# Side-chain swaps in a minibinder against an IS110 family transposase

The target was an IS110 family transposase from Cellvibrionaceae, possibly a single domain of it: MNTTTAAHIDRSERNVGIDIGKSTLDVCIFELDVYLQYPNTTEGIRELIKKLSRYNLTRILVEATGGYERGLVEVCAEKELPVIIVQPT

The starting design was a minibinder of 69 residues: QYNFGLGDLEETGFNEDETIYIVIKILKIIHKVERRLEEDPESEELRRIKAMLERKLAHFERVYAELLQ

Structure prediction before any mutation:
Amino acid sequence: MNTTTAAHIDRSERNVGIDIGKSTLDVCIFELDVYLQYPNTTEGIRELIKKLSRYNLTRILVEATGGYERGLVEVCAEKELPVIIVQPT
Amino acid sequence: QYNFGLGDLEETGFNEDETIYIVIKILKIIHKVERRLEEDPESEELRRIKAMLERKLAHFERVYAELLQ
């Protein structure tokens, strides 16, 4: 796969997309081609946030899922991380 | 028989945040398809799905690049 969007995108950006399920958090850091999975529990969220704290994050994109996103979103807000809630597509 | 959770997706009308999220979502699904192909390398269905996802990825990458101008 070619990352041609990088020709027009600031390569210092860190865009994180998190797919939130009932029991799992599926995480991708776009610019780094990193894929991670954590349990959707208090401890899993804590470990994910610890991992992400190593980076200067541009956006953390989370789809509204009817409540399963609340734990993650609350911790992100508490830590002043750049969380953005997008509507389901 | 494979279901990766990518439903009907309109091709236009998305802002910058929505577009990069869609790009990332497609990338995550391609990643899952690639792992399934390691387990089932002769699957024509998985190869067809991957080709379709790569076309969608290219489309939304172009949209994202245009929004940044």
């Amino acid at each position: 796969m070619n990352t041609t969007t990088a020709a027009h995108i600031d390569r210092s950006e860190r865009n994180v997309g998190i797919d939130i399920g009932k029991s799992t958090l599926d995480v991708c850091i776009f610019e780094l081609d990193v894929y991670l999975q954590y349990p959707n529990t208090t401890e899993g969220i804590r470990e994910l946030i610890k991992k992400l704290s190593r980076y200067n994050l541009t956006r953390i994109l989370v789809e509204a899922t009817g409540g399963y996103e609340r734990g993650l979103v609350e911790v992100c807000a508490e830590k002043e991380l750049p969380v953005i809630i997008v509507q389901p597509t | 028989q494979y279901n990766f959770g990518l439903g009907d997706l309109e091709e236009t009308g998305f802002n910058e945040d929505e577009t990069i999220y869609i790009v990332i979502k497609i990338l995550k699904i391609i990643h899952k398809v690639e792992r399934r192909l390691e387990e089932d390398p002769e699957s024509e269905e998985l190869r067809r799905i991957k080709a379709m996802l790569e076309r969608k990825l290219a489309h939304f990458e172009r949209v994202y690049a245009e929004l940044l101008q």

The site lay mostly on the target's strands. Its largely nonpolar middle included Gly17, Cys28, Phe30 and Leu61, with charged Asp26, Arg59 and Glu63 around it. The binder laid its first helix across this surface and made further contacts through its second.

All structures and outcomes described here were computed, and none was measured in an experiment. Each mutant was compared with the template, meaning the best design up to that point.

## Mutant 1: E61L

Glu61, in the binder's second helix, only grazed target Thr4 and Thr5. Swapping it for leucine was predicted to destabilize the complex severely. The mutant could not be placed reliably on the target, and such faint original contacts did not explain so large a loss. Glu61 stayed.

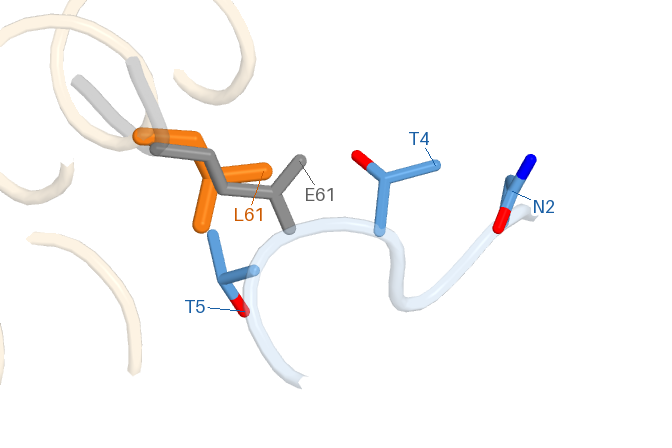
E61L laid onto the earlier design's pose, with the old side chain in gray, the new one in orange, and target Asn2, Thr4 and Thr5 in blue. Each close-up shows one of several predicted models, with close polar atoms joined by dashes; some don't hold up in repeat predictions, and the text doesn't count them.

## Mutant 2: F14W

This swap put tryptophan in place of Phe14, a binder loop residue in light contact with target Thr89. Predicted binding was reduced, and the template was retained. No dependable binding arrangement emerged, so it was only a possibility that the larger ring fitted the loop poorly.

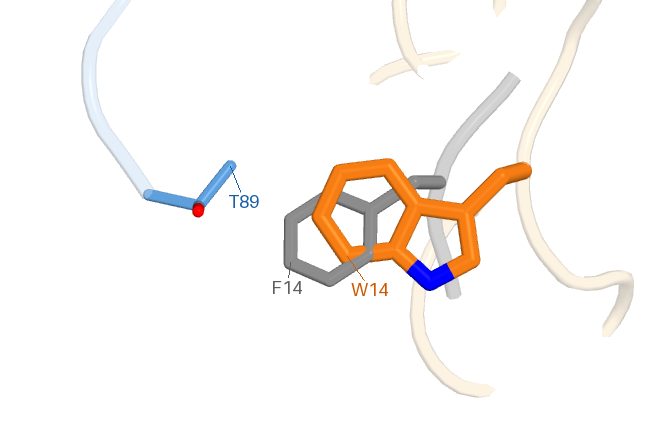
F14W beside target Thr89.

## Mutant 3: D17K

In the binder's first helix, Asp17 formed a salt bridge with target Arg59 and rested against Ile84. Reversing its charge with lysine was predicted to be very harmful. The mutant's position on the target was uncertain, but replacing an attraction to Arg59 with a likely repulsion offered a plausible cause. Asp17 was kept.

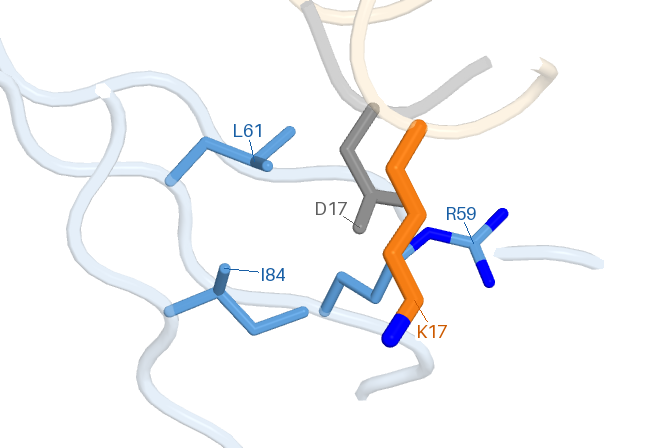
D17K with target Arg59, Leu61 and Ile84.

## Mutant 4: Y21R

Tyr21, also in the first helix, lay against target Leu61, Glu63 and Val86 and hydrogen-bonded to Glu63. With arginine in its place, predicted affinity decreased sharply, and the swap was dropped. No convincing bound structure was obtained. Although arginine could in principle pair with Glu63, it probably could not replace an aromatic ring over nonpolar side chains.

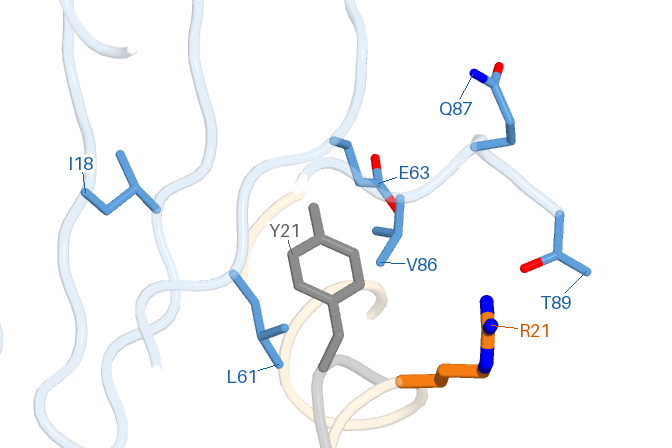
Y21R among target Ile18, Leu61, Glu63, Val86, Gln87 and Thr89.

## Mutant 5: G7P

Proline replaced Gly7, a binder loop residue with no lasting contact with the target. The modelled interface improved, and this mutant became the template. Pro7 only brushed target Thr89, which seemed too little to account for the gain. Since glycine leaves a backbone flexible and proline restricts it, the swap may have steadied the loop in a suitable shape.

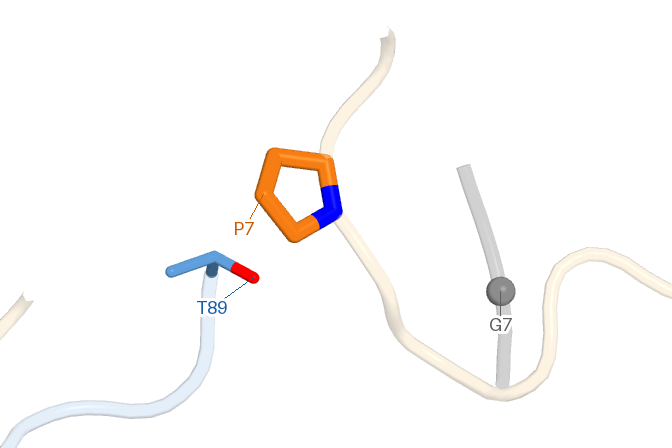
G7P near target Thr89, with the old binder laid onto the new pose.

## Mutant 6: E16Y

Glu16 of the first helix made a salt bridge with target Arg59. Changing it to tyrosine was predicted to destabilize the complex, so the template stood. Tyr16 leaned on Arg59 and hydrogen-bonded to target Glu13. Elsewhere, the backbone of binder Gly5 gained a hydrogen bond to target Thr89, and binder Tyr64 met target Phe30. These additions apparently did not repay the lost charge pair.

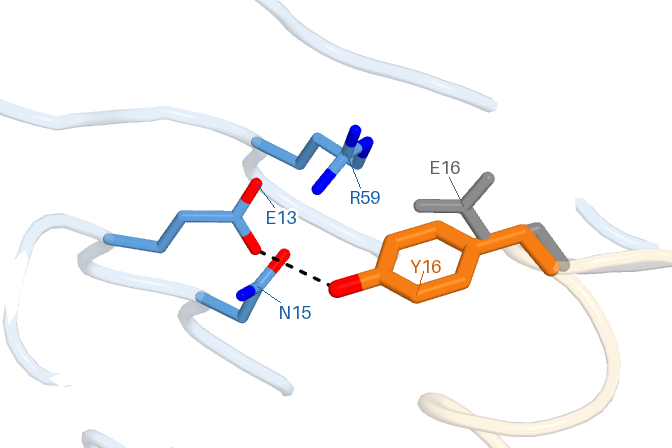
E16Y with target Glu13, Asn15 and Arg59.

## Mutant 7: H31R

Farther along the first helix, His31 sat against target Tyr35. When it became arginine, predicted binding was reduced, and histidine was kept. Arg31 still touched Tyr35, but the salt bridge from binder Lys32 to target Asp26 disappeared, and binder Glu16 came close to the like-charged target Glu13. Those changes may have outweighed a new hydrogen bond between binder Tyr64 and Glu13.

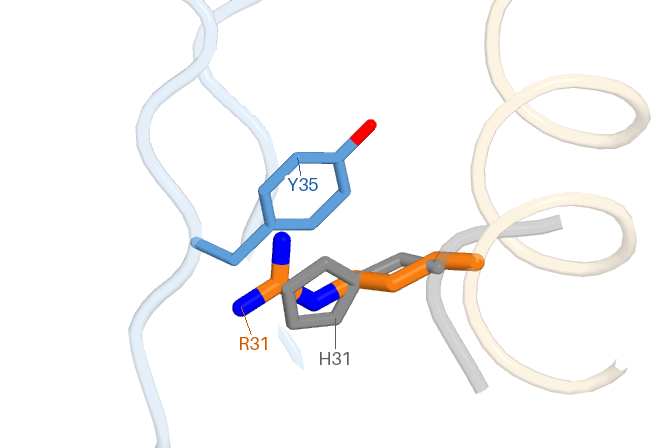
H31R next to target Tyr35.

## Mutant 8: I20L

Ile20, which reached from the first helix to target Asn15, Phe30 and Leu61, was swapped for its isomer leucine. Predicted affinity increased, making G7P/I20L the template.

Leu20 had the same partners. Binder Tyr21 gained contact with target Val62, while binder Ile24 and Ala65 parted from target Asn15 and His8, respectively. Leucine branches farther from the backbone than isoleucine and generally suits a helix better, so shape or helix stability may have made the difference.

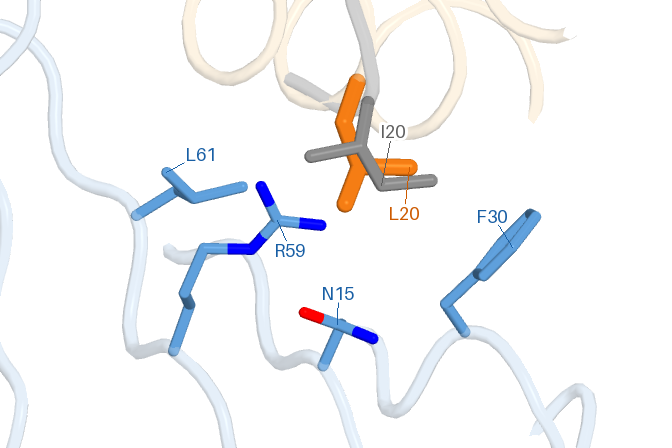
I20L with target Asn15, Phe30, Arg59 and Leu61.

## Mutant 9: K32Y

Lys32 in the first helix formed a salt bridge with target Asp26. With tyrosine there, the modelled interface deteriorated greatly, and the swap was discarded. Tyr32 found no steady partner. Binder Tyr21 and Lys28 gained polar contacts with target Asp19, but Tyr21 left target Val62 and binder Phe14 left target Thr89. The missing charge pair was the simplest explanation.

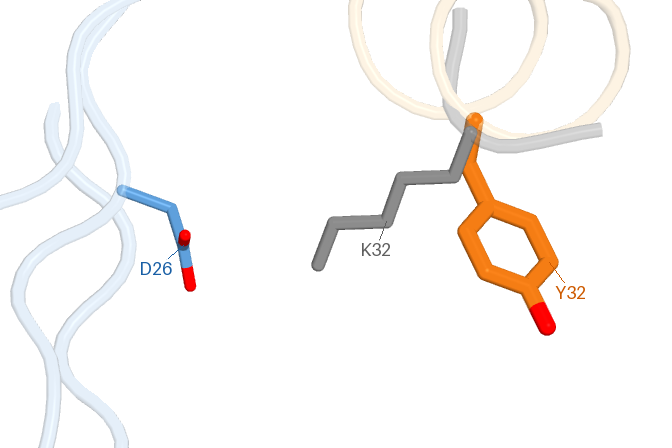
K32Y beside target Asp26.

## Mutant 10: Y21V

In this template, binder Tyr21 covered target Leu61, Val62, Glu63 and Val86. Shrinking it to valine was predicted to be harmful, so tyrosine remained.

Val21 kept those partners except Val62, but the binder shifted on the target. Its Lys28 reached target Asp19, while its Glu16 and Asp17 lost their salt bridges to target Arg59, and Asp17 also left target Ile84. The large ring probably helped to seat the whole helix, a role that a small nonpolar group could not fill.

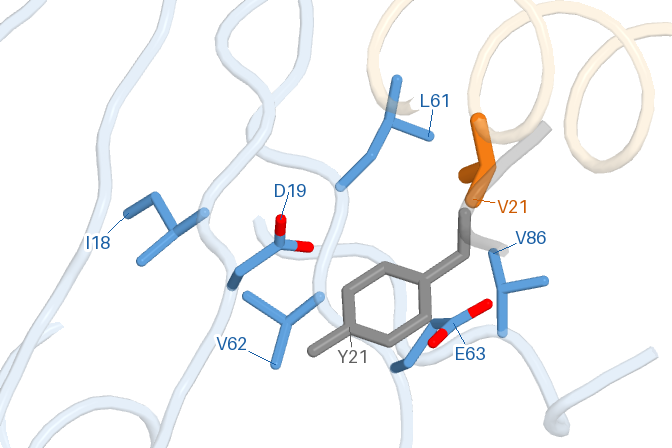
Y21V among target Ile18, Asp19, Leu61, Val62, Glu63 and Val86.

## Mutant 11: L20V

Valine next replaced binder Leu20, which lay against target Asn15, Phe30 and Leu61. Predicted binding was strongly reduced, and Leu20 stayed.

Val20 touched the same residues plus target Arg59, and new contacts appeared farther along the helix. However, binder Asp17 lost target Leu61 and Ile84, and binder Phe14 lost target Thr89. Valine branches next to the backbone, as isoleucine does, and is smaller, so it may have both filled the space less well and favored the helix less.

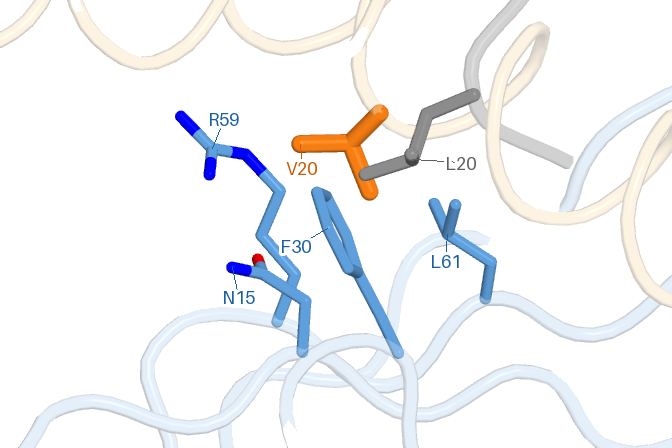
L20V with target Asn15, Phe30, Arg59 and Leu61.

## Mutant 12: I24M

Ile24, midway along the first helix, contacted target Gly17, Cys28 and Phe30. Methionine at this position was predicted to stabilize the complex, and the template became G7P/I20L/I24M.

Met24 held those contacts and extended to target Asn15 and Val16, while binder Lys28 picked up target Val27. A glycine in a strand leaves room above the backbone, and the longer, flexible methionine probably filled the space over Gly17 more completely.

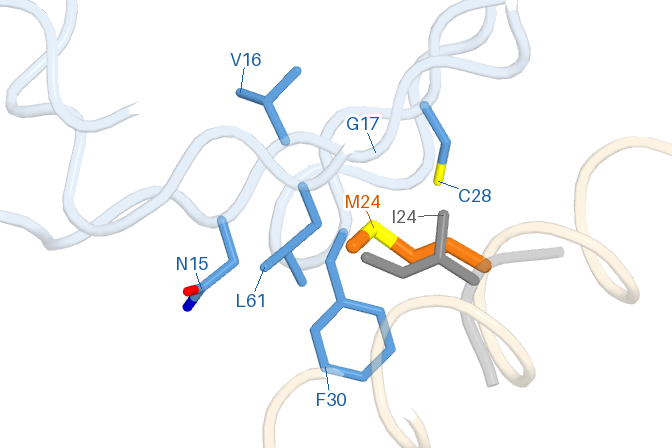
I24M among target Asn15, Val16, Gly17, Cys28, Phe30 and Leu61.

## Mutant 13: F14L

Binder Phe14, still just skimming target Thr89 from its loop, was changed to leucine. Predicted binding was essentially unchanged, and the swap was not carried forward. Leu14 made a similarly faint contact, although binder Ile22 no longer reached Thr89. Taken with F14W, this suggested that the position tolerated a smaller nonpolar side chain more readily than a larger one.

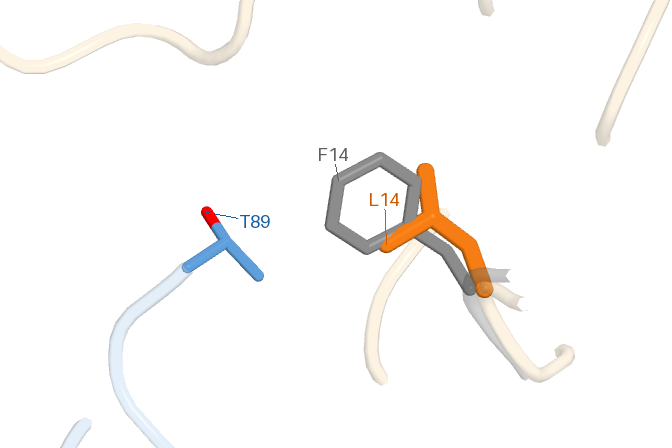
F14L near target Thr89, with the old binder laid onto the new pose.

## Mutant 14: K32Y

Tyrosine again replaced binder Lys32, the salt-bridge partner of target Asp26, this time with Met24 present. Predicted affinity decreased steeply, and lysine was retained. Tyr32 had no persistent contact with the target, and no contacts changed elsewhere. This strengthened the inference that the pairing with Asp26 itself mattered.

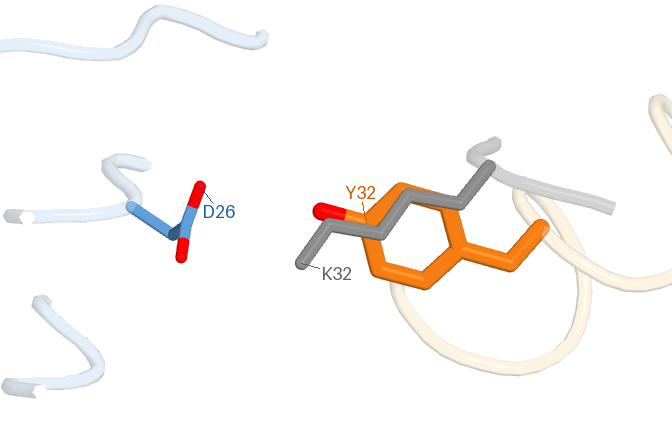
K32Y with target Asp26.

## Mutant 15: K28I

Lys28 of the first helix lay along target Asp19, Asp26, Val27, Cys28 and Tyr35 without forming a salt bridge. Swapping it for isoleucine was predicted to be helpful, and K28I joined the template.

Ile28 covered a smaller patch, made up of Asp26, Val27 and Cys28. Its binder neighbors gained packing: Met24 with target Leu61, Lys25 with Asp19, and Lys32 with Asp26. Meanwhile, binder Glu16 and Tyr64 lost their polar links to target Arg59, and binder Asp17 left target Ile84. A compact nonpolar group may have let this part of the helix settle without the cost of partly burying a charge.

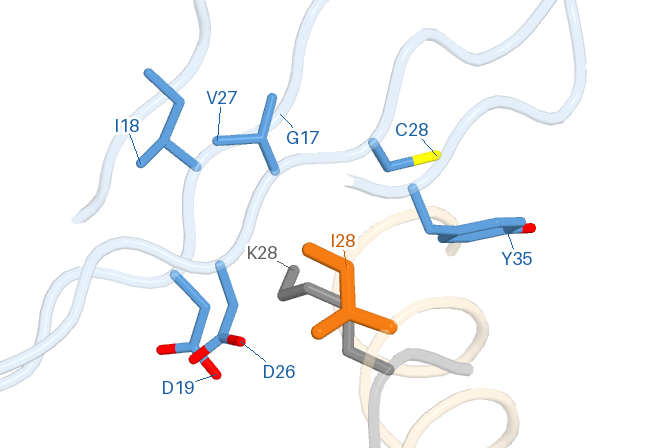
K28I among target Gly17, Ile18, Asp19, Asp26, Val27, Cys28 and Tyr35.

## Mutant 16: R62L

Arg62, in the binder's second helix, had no stable contact with the target. Leucine there was predicted to be harmless but brought no clear gain, so the template stayed as it was. Leu62 did not engage the target either, which probably explained the indifference, although the salt bridge between binder Glu16 and target Arg59 returned.

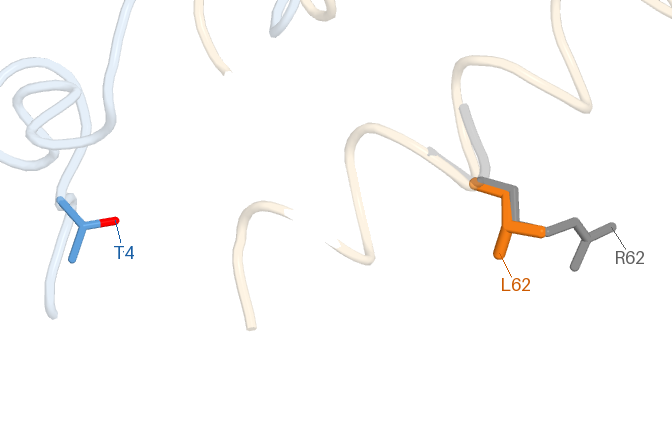
R62L with target Thr4.

## The resulting design

The best design overall was G7P/I20L/I24M/K28I, whose predicted binding was greatly improved over the start and whose interface was modelled with confidence.

Its sequence was: QYNFGLPDLEETGFNEDETLYIVMKILIIIHKVERRLEEDPESEELRRIKAMLERKLAHFERVYAELLQ

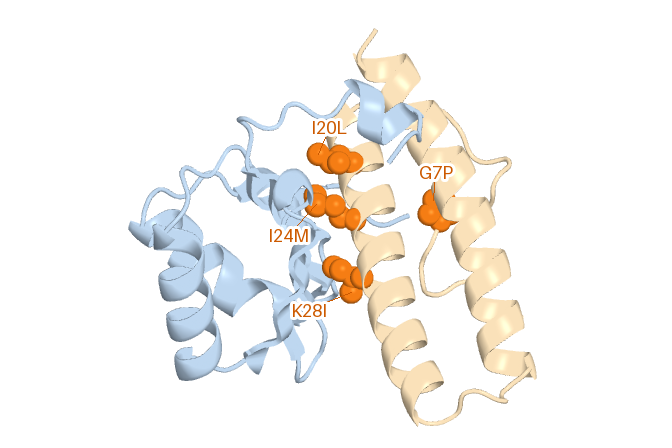
The whole final complex, with the target in pale blue, the binder in pale orange and the side chains that differ from the start as orange spheres.

## What this target wants from a binder

The predictions favored a helix with a nonpolar face built from binder positions 20, 21, 24 and 28. Leucine suited position 20, against target Phe30 and Leu61, and tyrosine suited position 21, over target Leu61 and Val86. A long, flexible methionine was preferred at 24, above target Gly17, and a compact isoleucine at 28, beside target Val27 and Cys28. Proline was favored at binder loop position 7.

Complementary charges flanked this face. The modelled complex appeared to depend on an acid at binder position 17 for target Arg59 and a base at 32 for target Asp26. Binder Lys25 also paired with target Glu63, but was never varied.

The predictions argued against giving up the charge pairs at 17 and 32, and against valine at 20 or 21, arginine at 21 or 31, tyrosine at 16 and tryptophan at 14. They also strongly disfavored leucine in place of binder Glu61, a reminder that a residue with little target contact was not necessarily free to change.